# A nanobody against an ACT domain from Nitrososphaerota

The nanobody covered a surface made of a helix, neighbouring strands and two loops on an ACT domain-containing protein from Nitrososphaerota. All structures and effects on binding described here came from computation, not experiment.

Target sequence: MARHVFTTLVEDSLEAIIKVLLTTRQAQARLISAEVSDPGIENVKLLTMSVSIKPEKAEWLKRKLSNLPTVLEANYIEVGTGLKERTIM

Starting nanobody: QVKLQQSGGGLVQPGGSLRLSCAASESVPNIKNTGWYRQAPGNQRELVATILDDGRTFYADSVKGRFTISRDNAKNTVYLQMNNLEPGDTAVYYCNLKVRVDDVDPEAYWGQGTQVTVSS

The predicted pose of the binder on its target:
Amino acid sequence: MARHVFTTLVEDSLEAIIKVLLTTRQAQARLISAEVSDPGIENVKLLTMSVSIKPEKAEWLKRKLSNLPTVLEANYIEVGTGLKERTIM
Amino acid sequence: QVKLQQSGGGLVQPGGSLRLSCAASESVPNIKNTGWYRQAPGNQRELVATILDDGRTFYADSVKGRFTISRDNAKNTVYLQMNNLEPGDTAVYYCNLKVRVDDVDPEAYWGQGTQVTVSS
């Protein structure tokens, strides 16, 4: 399990946003936080999710989100790859 | 594989117009959306306009009413008509094609980039 931040441009509807969250659950991801913000695109919201997910499932989740009819774009980054406290860098 | 060839950029005065083109090297099945992004120096790449397979369009607030995205499926080409250009529109413009597939990684195909400069 590793922390990932997903960014999703999604149509501005509650149904569309709910579908993104349901799809995230299907990846067996633990939601740490979620923020809905204005990306400066009319009728679109930016959904930023910090999740704990198995690294091998992150690409699967990106693909599933990207294929949703109401999602314009989905991307992710892995966070906290450094283990400075336990491992010499 | 699919290659995207861009054309139509250049230098223009404020208030001027340009038309960008992005031609795919072949017909692509299962297109989800096609769009335009731009990146100015020191900034993150931003979505400018996109057109979905079903024809719905989405525009950045900063270009709404000035820019129009369209496509010609017979030519495998997407266009961005840019009117009333402002200095803030200066950027490299990239076309992007996303494919809807279950068994293939949802590849984002990118054009090579076209400079647009709006300067007095």

Residues are numbered sequentially along each chain, not by an antibody scheme. The target's helix presented Arg63, Ser66 and Asn67. Its strands placed hydrophobic Val44 and Leu72 alongside acidic Glu11 and Glu73, and its loops supplied Ile41, Glu42 and exposed backbone groups. Each step changed the nanobody and was compared with the reference, the best design up to that point.

## Step 1. F58W and Y59F

F58W and Y59F, both in CDR2, greatly reduced predicted binding. In the reference, Phe58 lay against target Glu11, Asn43, Val44 and Leu72, while Tyr59 formed a backbone hydrogen bond with target Glu42. The variant could not be placed reliably. Tryptophan may have been too bulky, although the two changes were not separated.

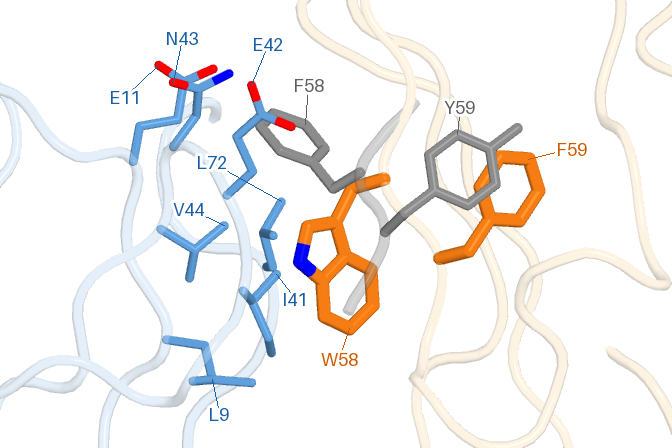
F58W and Y59F near target Glu11, Glu42, Val44 and Leu72, with old side chains gray, new ones orange and target residues blue. The close-ups each come from a single predicted structure, whose polar contacts are dashed; the text follows the consensus of the predictions, so the two can differ.

## Step 2. R56N and Y59R

R56N with Y59R gave a poorer predicted binder. Arg56 had formed a salt bridge with target Glu11, which the shorter, neutral asparagine scarcely reached. Arg59 kept the backbone bond to target Glu42 and added a salt bridge there, but this apparently did not compensate.

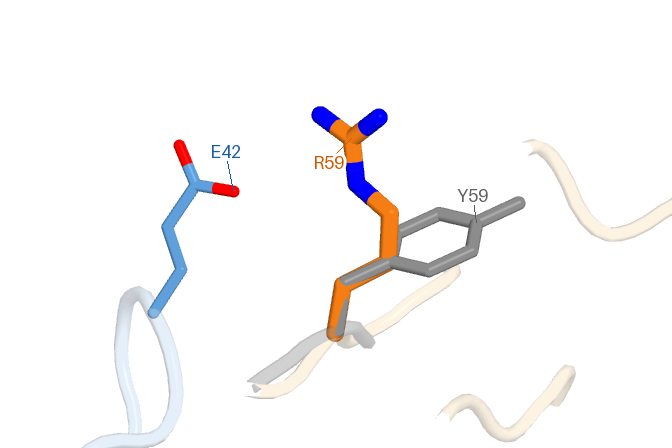
Y59R beside target Glu42.

## Step 3. F58I and Y59G

The pair F58I and Y59G was predicted to be very harmful, and no dependable pose emerged. Isoleucine lacks the flat face that Phe58 had offered target Val44 and Leu72. Glycine may also have loosened the backbone that bonded to target Glu42.

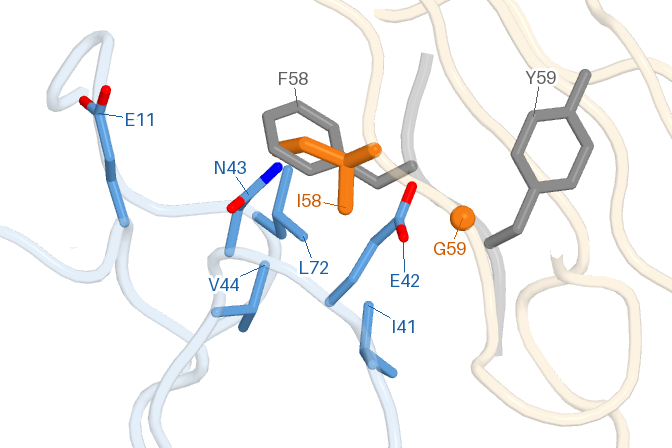
F58I and Y59G near target Glu42, Val44 and Leu72.

## Step 4. K32L and R100P

K32L in CDR1 and R100P in CDR3 were predicted to destabilize the complex severely, leaving its arrangement uncertain. Lys32 had rested on target Ser66 and Asn67 and hydrogen-bonded to the backbone of Leu68 and Val71, which a leucine side chain cannot do. Arg100 had only grazed target Asn67, but proline could have distorted CDR3.

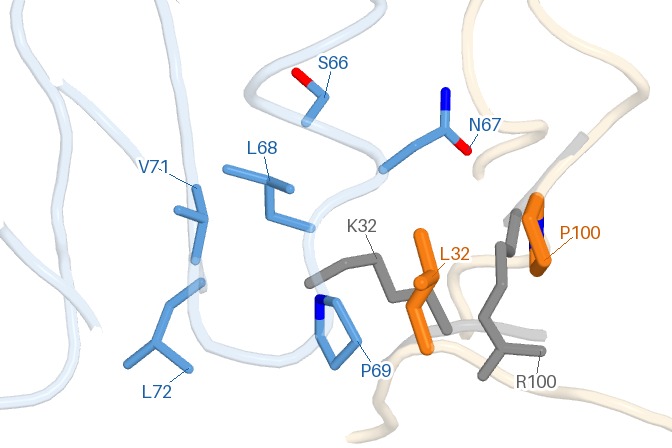
K32L and R100P near target Ser66, Asn67, Leu68 and Val71.

## Step 5. L52I and D103Y

L52I in CDR2 and D103Y in CDR3 left predicted binding essentially unchanged. Isoleucine, like leucine, only brushed target Glu11 and Leu72, and neither residue at 103 made a lasting contact. The starting design remained the reference.

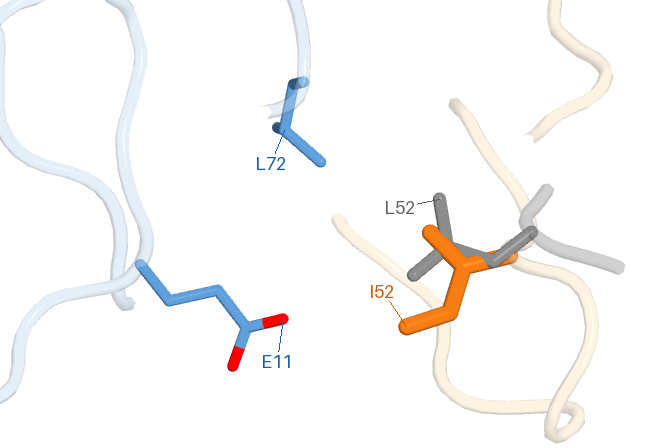
L52I beside target Glu11 and Leu72.

## Step 6. V104T

V104T, in CDR3, was predicted to be harmless but offered no gain, and was not kept. Valine had made no persistent contact, and the similarly sized threonine just reached target Arg63. A new hydrogen bond from nanobody Lys32 to the backbone of target Ser66 brought no evident benefit.

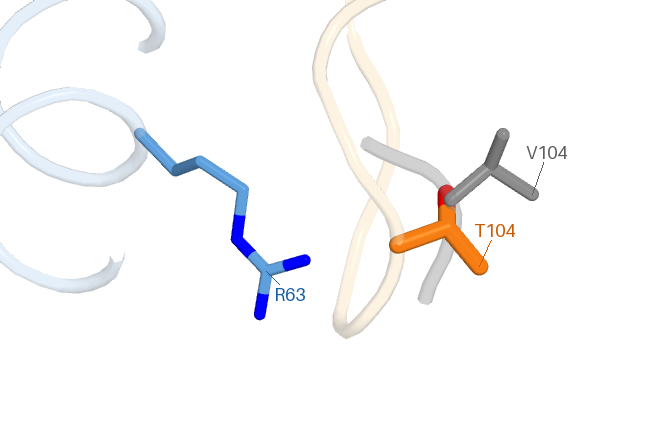
V104T beside target Arg63.

## Step 7. T50V and R56F

With T50V and R56F in CDR2, the design was far inferior by the score and had no credible pose. Thr50 had touched target Leu72, a contact that valine might have preserved. The likelier cost was Phe56, which could not replace the salt bridge to target Glu11.

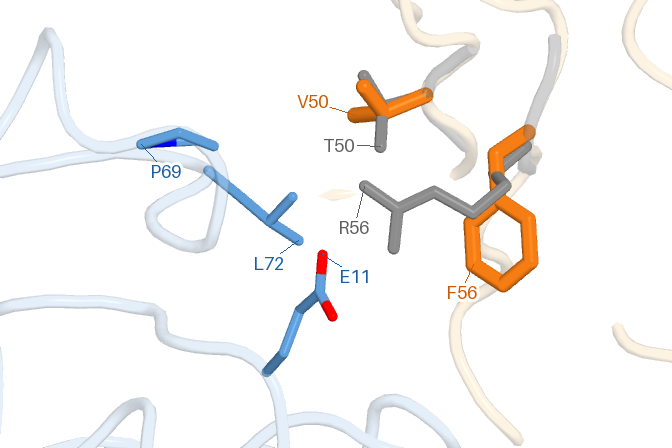
R56F and T50V near target Glu11, Pro69 and Leu72, with the variant laid onto the earlier design's pose.

## Step 8. K98Y and P106T

K98Y and P106T, both in CDR3, improved predicted binding and formed the new reference. Lys98 had merely skimmed target Leu72 and Glu73, whereas Tyr98 settled against Glu73. Pro106 had leaned on target Arg63; Thr106 instead met Ser66 and Asn67 and hydrogen-bonded to the latter. Unlike proline, threonine can donate hydrogen bonds, which plausibly suited this polar helix end.

Elsewhere, nanobody Glu107 gained a salt bridge with target Arg63 and framework Leu47 reached target Leu9, while Tyr59 lost its backbone bond. The gain could not be assigned to either change alone.

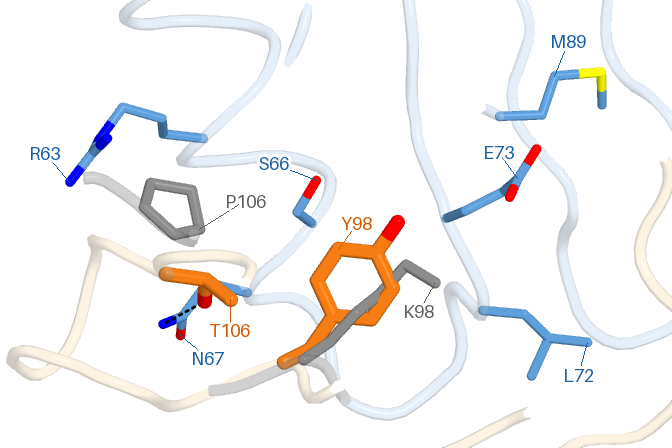
P106T and K98Y near target Arg63, Ser66, Asn67 and Glu73.

## Step 9. Y59H and Y98W

Y59H together with Y98W was predicted to be harmful. His59 stayed as marginal to target Ile41 and Glu42 as tyrosine had become. Trp98 kept the contact with target Glu73 and extended to Ser66, so the contacts did not explain the decline.

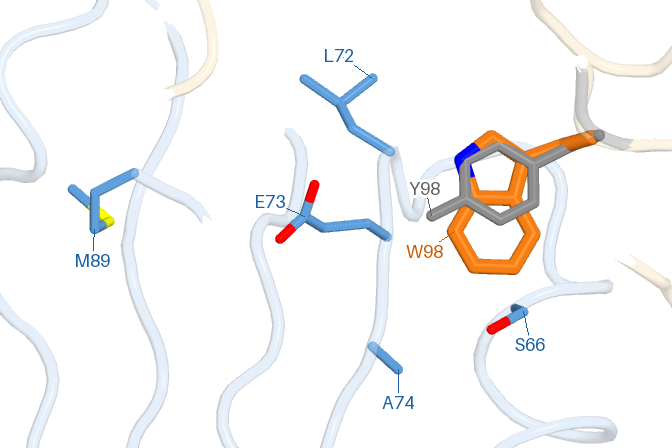
Y98W near target Ser66, Leu72 and Glu73.

## Step 10. A108E

A108E, in CDR3, was predicted to stabilize the complex and was carried forward. Alanine had not engaged the target, but the longer, negatively charged glutamate formed a salt bridge with Lys62 on the target's helix. Nanobody Tyr98 also gained contact with target Ser66, and framework Asp61 no longer sat close to the like charge of target Asp38. The new charge pair was the most direct explanation.

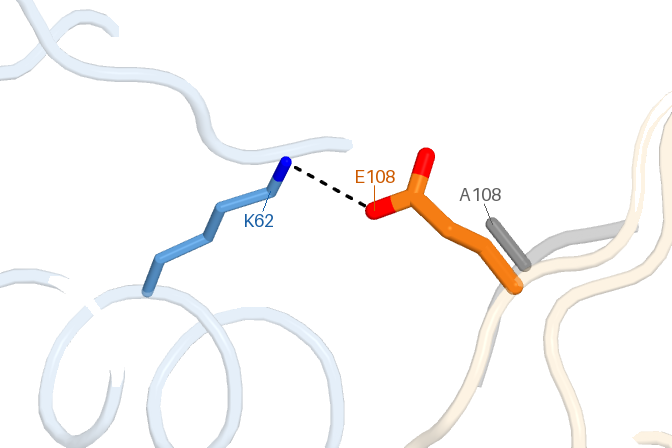
A108E beside target Lys62.

## Step 11. L52A and R56Y

Predicted binding was reduced by L52A and R56Y, and the nanobody adopted a different pose. Tyr56 lay on target Pro69 and Thr70 in place of arginine's salt bridge to Glu11. Ala52 also met target Pro69, which leucine had only grazed. These contacts seemed a poor exchange for the charge pair.

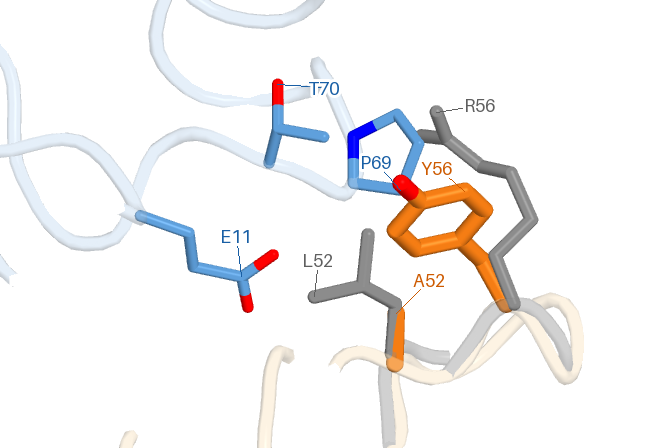
R56Y and L52A near target Glu11, Pro69 and Thr70, with the old binder laid onto the new pose.

## Step 12. L52F and V104M

L52F and V104M produced a better predicted binder, which became the reference. Phe52 rested on target Leu72, where leucine had made only glancing contact. Met104, like valine, stayed at the fringe of the target's helix. Nanobody Leu47 also reached target Leu72 and Arg56 bonded to the backbone of target Pro69, although Lys32 lost its hold on target Leu68. Fuller hydrophobic cover of Leu72 was a plausible cause, but L52F was not tested alone.

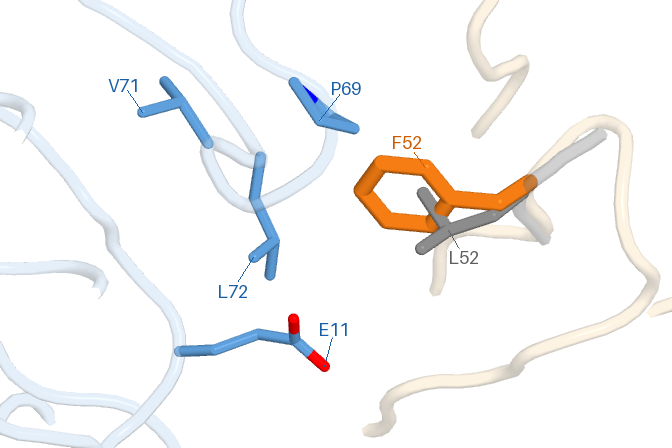
L52F near target Glu11, Pro69, Val71 and Leu72.

## Step 13. R56S and D105S

R56S and D105S sharply reduced predicted binding, and the model found no trustworthy pose. Arg56 had engaged target Glu11 and Pro69. Asp105, in CDR3, had formed a salt bridge with target Arg63 and bonded through its backbone to Asn67. Two neutral serines could sustain neither charge pair.

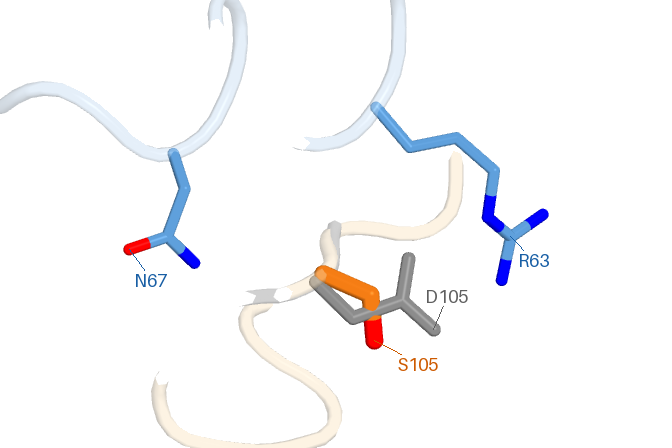
D105S near target Arg63 and Asn67, with the variant laid onto the earlier design's pose.

## Step 14. Y98Q

Y98Q was predicted to be very harmful on its own, with no reliable placement on the target. Tyr98 had spanned target Ser66 and Glu73. Glutamine offered neither that broad ring nor the original lysine's positive charge near Glu73, which may explain the loss.

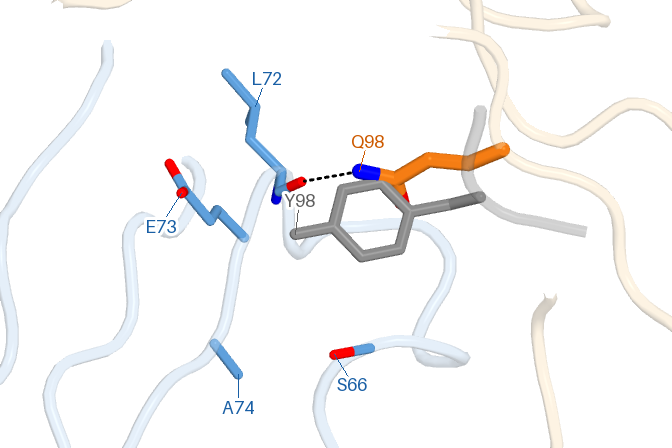
Y98Q near target Ser66, Leu72 and Glu73.

## Step 15. R56I and D105E

The design with R56I and D105E was a much poorer predicted binder, and its pose was unresolved. Isoleucine removed the charge facing target Glu11. Glutamate preserved the charge facing target Arg63, though with a longer reach. Every variant lacking Arg56 had fared worse, but each carried a second change, so its importance remained an inference.

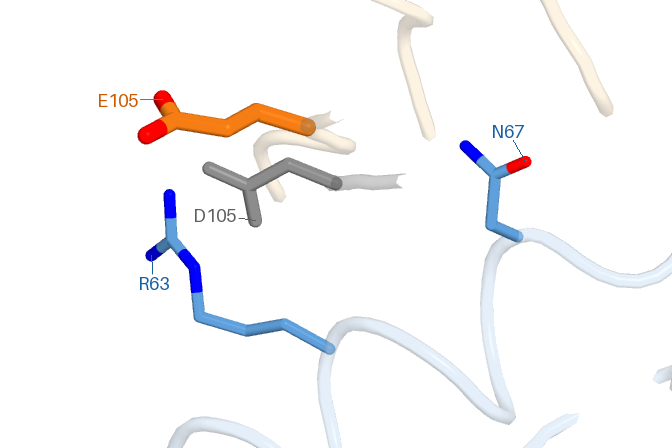
D105E near target Arg63 and Asn67, with the variant laid onto the earlier design's pose.

## Step 16. Y98K and D102Y

Y98K and D102Y, both in CDR3, left predicted binding about the same, and the reference stood. Lys98 kept contact with target Glu73 but not Ser66, suggesting that a ring was not essential. Tyr102 lost the backbone bond that aspartate had made to target Asn67. New hydrogen bonds from nanobody Lys32, Arg100 and Asp103 to target Leu68, Asn67 and Lys64, respectively, may have offset the losses.

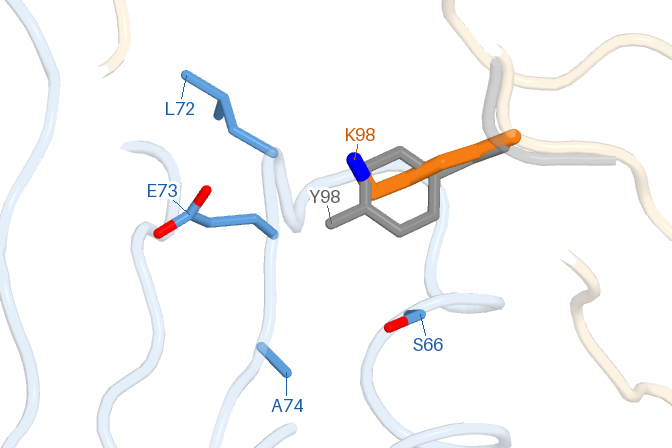
Y98K near target Ser66, Leu72 and Glu73.

## The final design and the target's preferences

The best design came from step 12 and carried L52F, K98Y, V104M, P106T and A108E. It was a far better predicted binder than the start, with a confidently modelled interface.

Final nanobody: QVKLQQSGGGLVQPGGSLRLSCAASESVPNIKNTGWYRQAPGNQRELVATIFDDGRTFYADSVKGRFTISRDNAKNTVYLQMNNLEPGDTAVYYCNLYVRVDDMDTEEYWGQGTQVTVSS

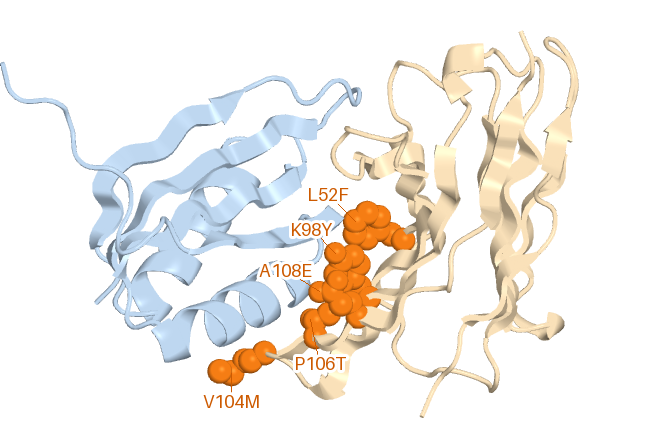
The final complex, with the target pale blue, the nanobody pale orange and side chains that differ from the start as orange spheres.

The predictions favored covering target Leu72 with nanobody Leu47, Thr50, Phe52 and Phe58, and surrounding that patch with complementary charges. Nanobody Arg56 and Lys64 met target Glu11 and Glu42, while Asp105 and Glu108 met target Arg63 and Lys62. Around the end of the target's helix, they favored hydrogen-bond donors such as nanobody Lys32 and Thr106. Target Glu73 accepted tyrosine or lysine at position 98, alongside framework Tyr37.

Positions 103 and 104 appeared tolerant. The clearest change to avoid was glutamine at 98. Replacing Lys32, Arg56, Phe58 or Asp105 was also disfavored, although that evidence came only from paired changes.